Student: What is the target here, and where does the binder sit on it? These are the two sequences.

Target: MKITLTNEQVNSLVETEVAKRVGDYQESYRRELEKLQAQLNEMQATVSALMGAEIKVVKKKKTTNEEFVAMFENGMTNAQIAKETGYNPSYISLKRKNLFKKD

Starting binder: DREITVYYFPEDDGTLALIIEFGEDEVFEIVVTVKSSGSPRRRRRRLRLIYRAILIIVDAAAEGSDEVDRKALAEAKEILAQ

Backbone model:
């Protein structure tokens, strides 16, 4: 049996496959993030028990280098950026150094 | 495999901050505080061991295999038991 598809039917099949592959990728990435968080939590218990140390893990949305550059160009201080993004000020300082002083 | 970048920020008060850029969308901030240390040398040794353990777990997570993750956790615990 031979099946002939219209251009609209072909485009719909392609869009469906792309959406499925994007969904599969996002789900795999989400599962990896959840597992990483769980393993860090388990290690936290071991570290507390064996070494008298505390581990805090905070997941944050990634700020792109372009977003950092935009904030730097707007004249924002590291303190202002830390308040806006929640990031450690030393991380922001390193990004400023790398993105404006990098040869 | 996921791309990772790790930033290391030791503090004078015995605190270590790690910033881990994991893949495209997520950043993990990990703050380690050694509360009961007899000496600066012992504190630095403990922080190094914890840092190595964290890197092993994060590196395995970037690969995304359950078997690699399980082995990495076991290795991290062995390092911490030193």
């Amino acid at each position: 049996m031979k099946i002939t598809l219209t251009n609209e039917q072909v485009n719909s099949l392609v869009e469906t496959e792309v959406a499925k592959r994007v969904g599969d990728y996002q789900e795999s990435y989400r599962r990896e993030l959840e597992k990483l968080q769980a393993q860090l939590n388990e290690m936290q218990a071991t570290v507390s028990a064996l070494m008298g140390a505390e581990i805090k893990v905070v997941k944050k949305k990634k700020t792109t280098n372009e977003e950092f550059v935009a904030m730097f160009e707007n004249g924002m201080t590291n303190a202002q950026i830390a308040k806006e993004t929640g990031y450690n000020p030393s991380y922001i300082s390193l990004k400023r150094k790398n993105l404006f002083k990098k040869d | 495999d996921r791309e990772i970048t790790v930033y290391y920020f030791p503090e004078d008060d015995g605190t270590l901050a790690l910033i881990i850029e994991f893949g495209e969308d997520e950043v993990f901030e990990i703050v380690v505080t050694v509360k009961s240390s007899g000496s600066p040398r012992r504190r630095r040794r403990r922080l190094r061991l914890i840092y190595r353990a964290i890197l092993i777990i994060v590196d395995a997570a970037a690969e995304g295999s359950d078997e690699v993750d399980r082995k990495a956790l076991a290795e991290a615990k062995e390092i911490l038991a030193q």

Tutor: The target is a DNA binding HTH domain-containing protein from a Bacteroidales bacterium; the helix-turn-helix is a fold best known for gripping DNA. The binder is an 82-residue minibinder. Its site on the target has three parts: a long helical face from Tyr25 to Met51, a strand from Ala53 to Lys61 that is rich in lysine, and a small patch around Ser90, Tyr91, Leu94 and Lys95.

Student: How does the starting binder cover those parts?

Tutor: Its third strand lines up beside the target's strand, backbone to backbone. Its two helices lie along the target's helical face, and its first two strands reach the Tyr91 patch. Both the structures and the direction of every change in binding are computed, and no measurement has confirmed them. Each substitution is judged against the incumbent, the best design so far.

Student: Round one pairs R2K with G64V. The binder's Arg2, in a loop, hydrogen-bonds to target Tyr25, lies against Tyr25 and Tyr29, and forms a salt bridge with Glu32. Gly64, in another loop, only grazes Glu32. Would you expect the pair to help the binder engage the target?

Tutor: No, the prediction is that it hinders engagement, so the start remains the incumbent. Lys2 keeps contact with Glu32 but loses both tyrosines, while Val64 adds only a faint touch on Glu32 and Lys35. Lysine has the same charge as arginine but a smaller polar group, which may be why it holds less here. The two changes aren't separated, though.

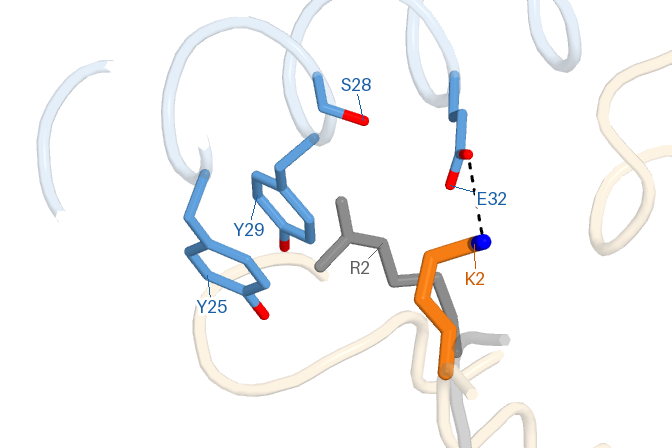
The R2K substitution, with the old side chain in gray, the new one in orange and target residues Tyr25, Ser28, Tyr29 and Glu32 in blue. Each close-up shows one of several predicted models, with close polar atoms joined by dashes; a bond that most other predictions lack is treated as absent in the text.

Student: Round two is T33P. Thr33 sits in the binder's third strand, and its backbone pairs with the backbone of target Glu54. Does proline there strengthen binding?

Tutor: No, binding is predicted to get much weaker, and the incumbent stays. The model no longer settles on a way to dock the binder, so there are no new contacts to compare. A likely reason is that proline has no backbone N-H to offer, which suits a paired strand badly.

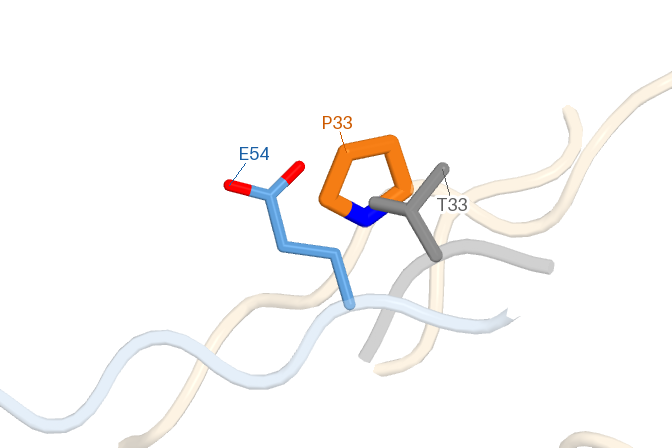
The T33P substitution laid onto the earlier design's pose, with target residue Glu54.

Student: Round three is Y7E. Tyr7, in the first strand, rests on target Tyr91 and Leu94. True or false: relative to the incumbent, Y7E would favor binding.

Tutor: False; it is predicted to disfavor binding, so Tyr7 is kept. Here too the model finds no placement it can trust. Glutamate swaps an aromatic ring for a charge, probably a poor match for a tyrosine and a leucine.

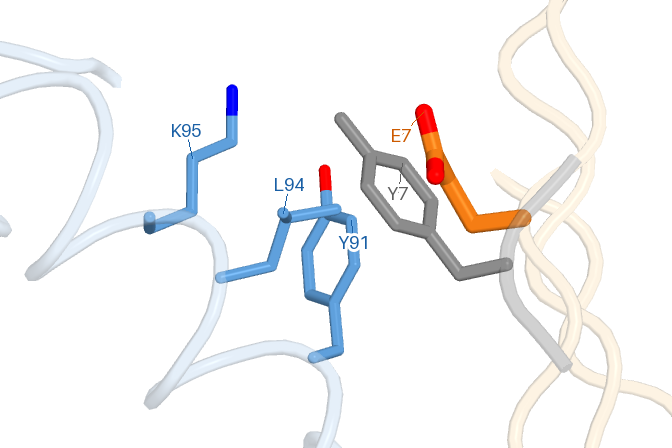
The Y7E substitution, with target residues Tyr91, Leu94 and Lys95.

Student: Round four is D69T, in the second helix. Asp69 forms a salt bridge with target Lys35, and it touches Gln39 and hydrogen-bonds to it through its backbone. Should threonine help the binder engage?

Tutor: No, it is expected to hinder engagement, and the incumbent is unchanged. Thr69 still touches Lys35 and Gln39 and keeps the backbone hydrogen bond, but the salt bridge is gone, since threonine carries no charge. That may be part of the cost. Elsewhere, the binder's Asp25 and Glu26 also lose their backbone hydrogen bonds to target Tyr29.

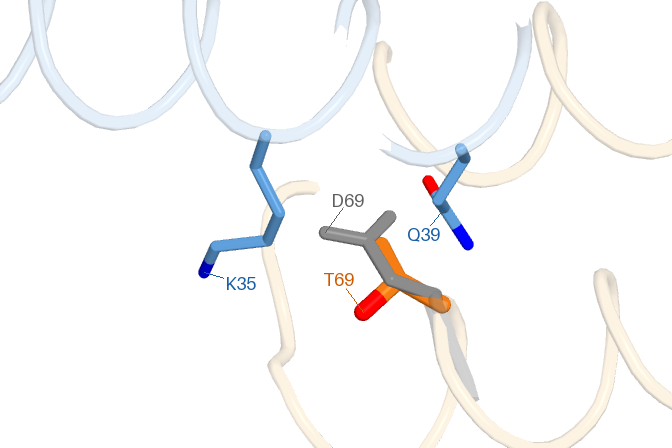
The D69T substitution, with target residues Lys35 and Gln39.

Student: Round five is E26V. Glu26, in the third strand, hydrogen-bonds to target Tyr29 through its backbone and lies against Tyr29, Leu33 and Lys59. Does valine strengthen binding?

Tutor: Yes, binding is predicted to strengthen, and E26V is carried forward into a new incumbent. Val26 keeps every one of those contacts, including the backbone hydrogen bond. The gain may come from putting a greasy side chain, rather than a charged one, beside Leu33.

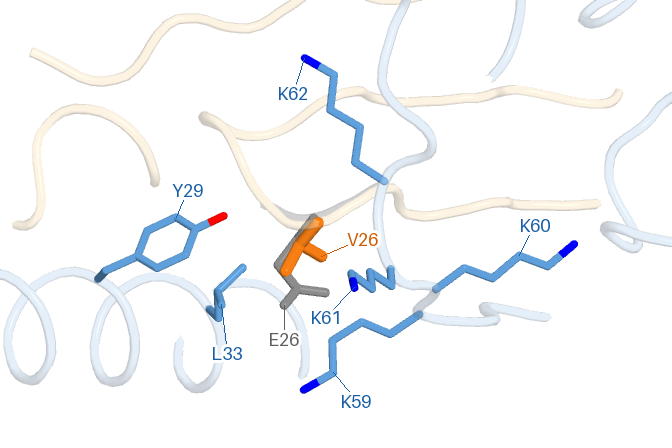
The E26V substitution, with target residues Tyr29, Leu33, Lys59, Lys60, Lys61 and Lys62.

Student: Round six combines F9I with A81L. Phe9, in the first strand, covers target Ser90 and Tyr91; Ala81, near the end of the second helix, has only a slight contact with Leu50. True or false: the pair would favor binding over the incumbent.

Tutor: False; the pair is predicted to disfavor binding strongly, and neither change is kept. No reliable docked arrangement emerges, so the new contacts can't be read. Isoleucine lacks the ring that phenylalanine lays on Tyr91, which may matter, but the blame can't be divided between the two positions.

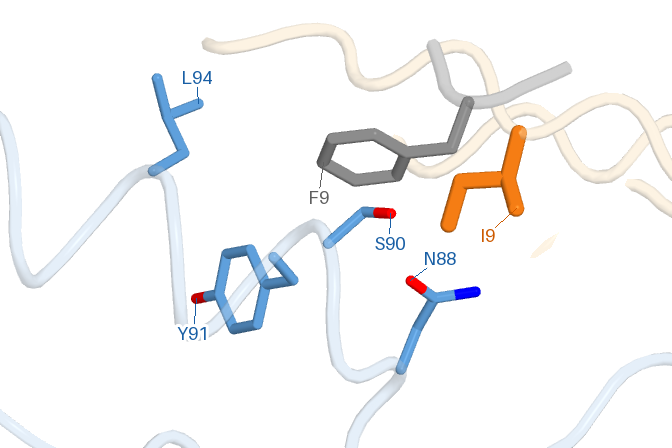
The F9I substitution laid onto the earlier design's pose, with target residues Asn88, Ser90, Tyr91 and Leu94.

Student: Round seven is L73Q, in the second helix. Leu73 lies against target Glu42. Would glutamine help the binder engage?

Tutor: Engagement is predicted to be essentially unaffected, and the incumbent keeps Leu73. Gln73 still meets Glu42 and adds hydrogen bonds to Gln39, both to its backbone and to its side chain. Those polar gains perhaps only balance the greasy surface given up.

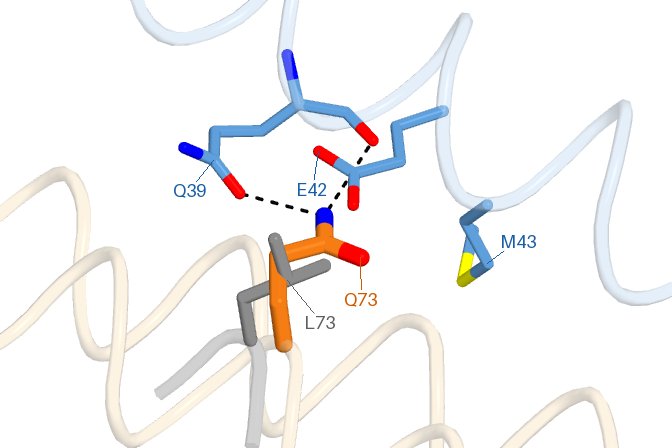
The L73Q substitution, with target residues Gln39, Glu42 and Met43.

Student: Round eight is D66N, also in the second helix, where Asp66 forms a salt bridge with target Lys35. Does asparagine strengthen binding?

Tutor: No, binding is expected to stay about the same, so Asp66 remains. Asn66 replaces the salt bridge with a hydrogen bond to the same lysine. Asparagine is neutral but still polar, which may be enough at this spot.

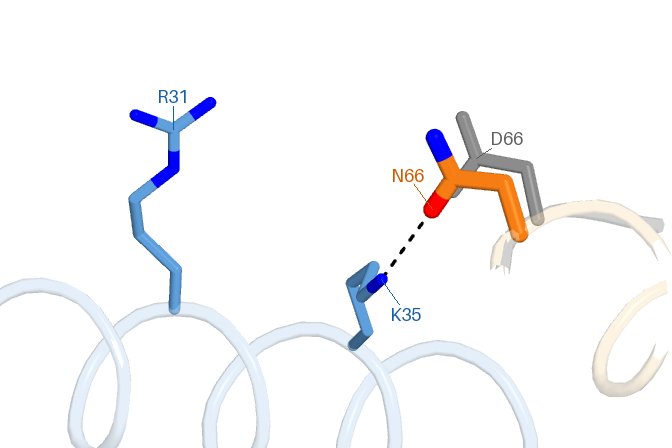
The D66N substitution, with target residues Arg31 and Lys35.

Student: Round nine is D25E. Asp25 is in the loop before the third strand. It touches target Tyr29, and its backbone hydrogen-bonds to both Tyr29 and Lys62. True or false: glutamate would favor binding.

Tutor: True, according to the prediction, and D25E joins E26V in the incumbent. Glu25 repeats the same contacts, and the charge is unchanged; the side chain is simply longer. The contacts don't explain the gain.

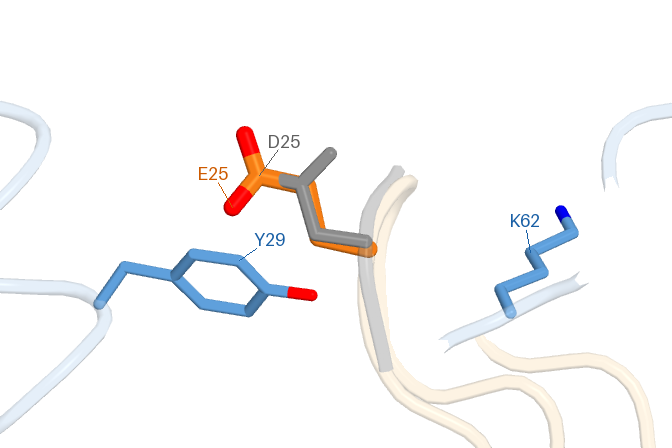
The D25E substitution, with target residues Tyr29 and Lys62.

Student: Round ten joins R2F and I30H. In the incumbent, Arg2 contacts target Glu32 and forms a salt bridge with it, while Ile30, in the third strand, nestles against Leu40 and Val57. Would you expect this pair to help?

Tutor: No, it is predicted to hinder engagement severely, and both original residues stay. The model can't place the altered binder with any certainty. Phenylalanine can't pair with Glu32's charge, and histidine is a polar choice beside a leucine and a valine. Either could contribute, and the round can't say which does.

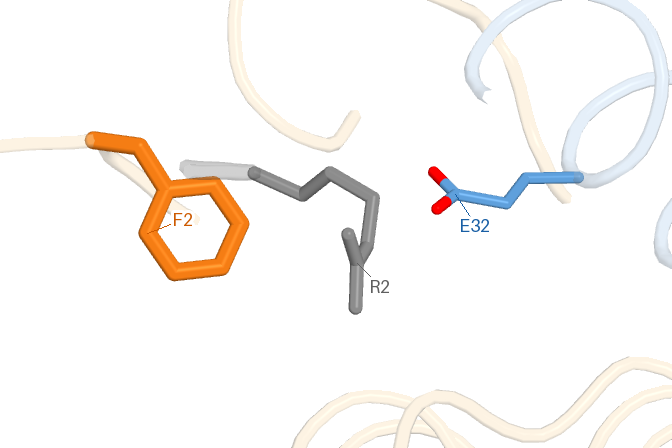
The R2F substitution laid onto the earlier design's pose, with target residue Glu32.

Student: Round eleven returns to Phe9 with F9Y, alongside R46I. Phe9 still covers Ser90 and Tyr91. Arg46, in the first helix, touches target Met51 and hydrogen-bonds to its backbone. Does the pair strengthen binding?

Tutor: No, binding is predicted to be far weaker, and the incumbent stands. Once more there is no dependable docked model. Tyrosine keeps an aromatic ring, so a missing ring can't be the explanation here. Isoleucine's side chain can't make Arg46's hydrogen bond, which is a plausible part of the loss, but the two substitutions remain entangled.

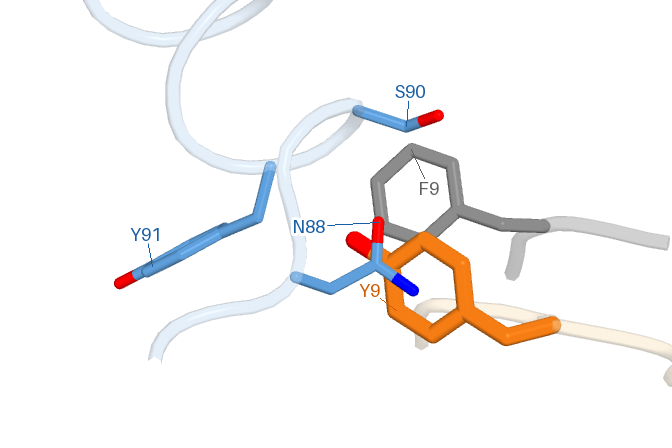
The F9Y substitution laid onto the earlier design's pose, with target residues Asn88, Ser90 and Tyr91.

Student: Round twelve puts two tyrosines in the third strand, V27Y and E29Y. Both old residues pair backbone to backbone with the target, Val27 with Lys60 and Glu29 with Val58. Val27 also touches Lys62, and Glu29 forms a salt bridge with Lys60. True or false: the pair would favor binding.

Tutor: False; it is predicted to disfavor binding, and the incumbent is unchanged. Both backbone pairings survive. The binder's Tyr27 even spreads over Lys60, Lys61, Lys62 and Tyr87, and its side chain hydrogen-bonds to the backbone of Thr85. But the binder's new Tyr29 has no charge to offer Lys60, so that salt bridge disappears, and the one between the binder's Glu21 and target Lys95 goes too. Lost charge pairing may outweigh the added contact, though the pair isn't split.

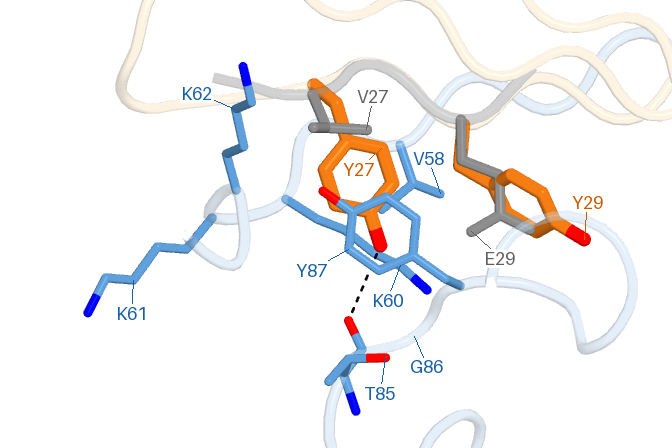
The V27Y and E29Y substitutions, with target residues Val58, Lys60, Lys61, Lys62, Thr85, Gly86 and Tyr87.

Student: Round thirteen combines A17L with D69S. Ala17, in the second strand, just brushes target Asn88. Asp69 now shows only its backbone hydrogen bond to Gln39, without the earlier salt bridge to Lys35. Should this pair help the binder engage?

Tutor: Yes, it is predicted to help, and both substitutions enter the incumbent. Leu17 makes fuller contact with Asn88, and Ser69 keeps the backbone hydrogen bond. Elsewhere, Phe9 now reaches Leu94, and Gly23 gains a backbone hydrogen bond to Lys62. Leucine's larger side chain may account for the contact with Asn88, but the credit can't be assigned to either change alone.

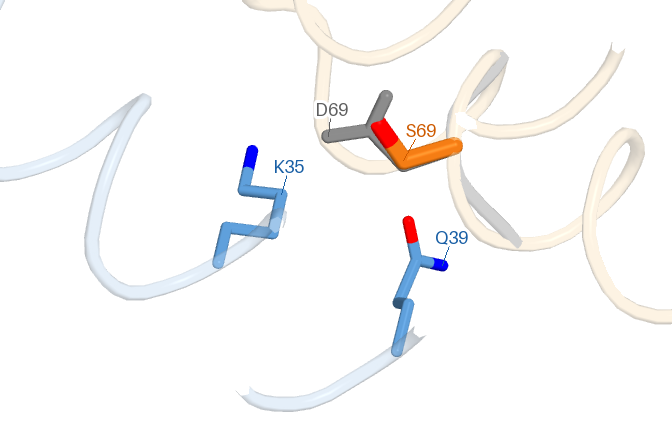
The D69S substitution, with target residues Lys35 and Gln39.

Student: Round fourteen is T15S with V32I. Thr15, in the second strand, has no steady contact with the target; Val32, in the third, lightly touches Glu54 and Ile55. Does the pair strengthen binding?

Tutor: No, binding is predicted to stay about the same, and the incumbent keeps Thr15 and Val32. Ser15 also lacks a steady contact, and Ile32 has just a light touch on Glu54. The binder's Glu24 picks up a backbone hydrogen bond to target Tyr29. Both swaps are chemically mild and sit where little contact is made, which fits a flat result.

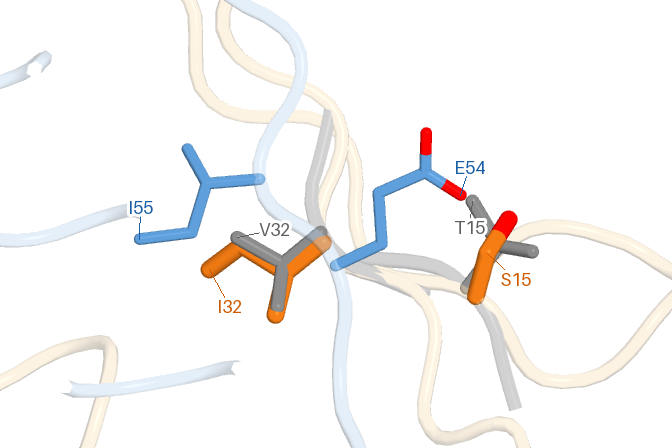
The V32I and T15S substitutions, with target residues Glu54 and Ile55.

Student: Round fifteen tries T15S by itself, at that same contact-free position. True or false: it would favor binding.

Tutor: False; binding is predicted to be unaffected, and Thr15 stays. The extra hydrogen bond from Glu24 to Tyr29 appears again, so it goes with T15S, yet it brings no visible benefit. Serine and threonine are both small and carry a hydroxyl, so a small effect is unsurprising.

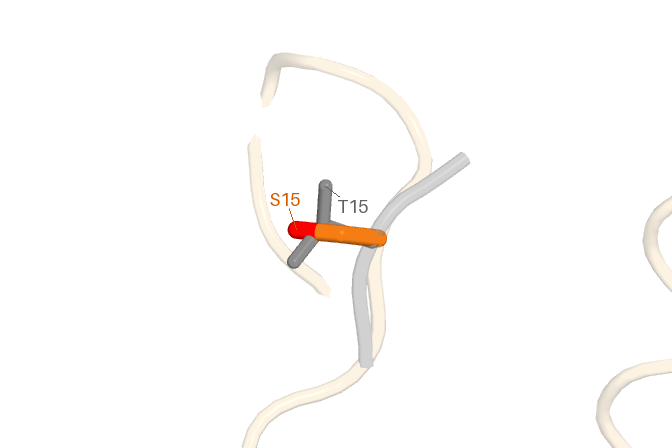
The T15S substitution, with no target residue close enough to be drawn.

Student: Round sixteen tries V32I by itself, with Val32 lightly touching Glu54 and Ile55 as before. Would it help the binder engage?

Tutor: No, engagement is again predicted to be about the same, and Val32 is retained. Ile32 has the same light touch on both residues. One greasy side chain replaces another of similar size.

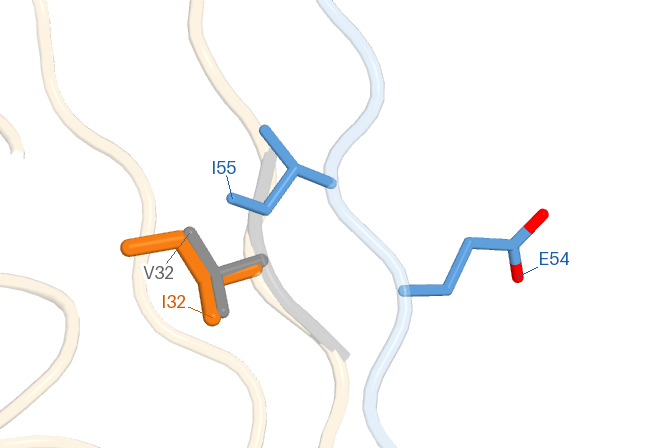
The V32I substitution, with target residues Glu54 and Ile55.

Student: So which design ends up as the best?

Tutor: The incumbent from round thirteen, which carries A17L, D25E, E26V and D69S. It is predicted to bind far better than the start, and its modelled interface is confident.

Final binder: DREITVYYFPEDDGTLLLIIEFGEEVVFEIVVTVKSSGSPRRRRRRLRLIYRAILIIVDAAAEGSDEVSRKALAEAKEILAQ

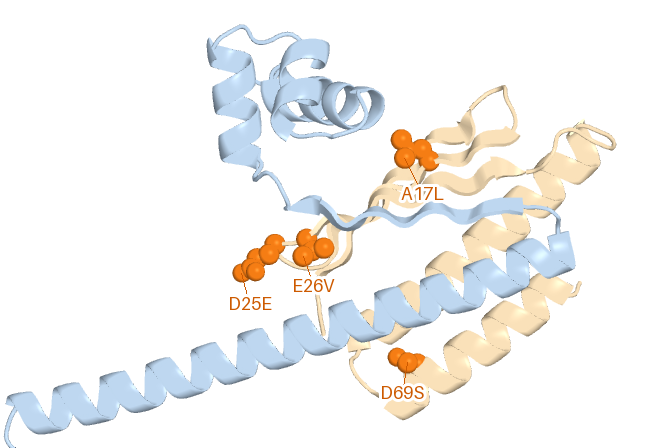
The whole final complex, with the target in pale blue, the binder in pale orange and the side chains that differ from the start shown as orange spheres.

Student: What does this target want from a binder?

Tutor: First, the predictions favor a clean third strand that pairs with the target's strand from Glu54 to Lys60, and T33P argues against proline there. Within it, position 26 does better with a greasy valine than with a charge, next to Leu33. Glu29 is worth keeping for its salt bridge with Lys60, although its replacement was only tested together with V27Y.

Student: And around Tyr91?

Tutor: The patch favors an aromatic residue at position 7, where glutamate is to be avoided. Phe9 looks worth keeping, since both pairs that altered it fared very badly, but each had a second change. Leu17 adds contact nearby, in a pair that did well.

Student: What about the helical face and the loops?

Tutor: Arg2 suits Glu32, and Arg46 suits the backbone of Met51, though both were only changed in pairs. Ile30 fits the greasy spot by Leu40 and Val57, with the same caution. Position 25 favors glutamate over aspartate, for reasons the contacts don't show. Position 66 accepts a charged or a neutral polar partner for Lys35, and position 73 accepts leucine or glutamine. Position 69 is less settled: threonine hurt in the starting design, while serine came in with a successful pair later. Positions 15 and 32 tolerate mild swaps and offer little to gain.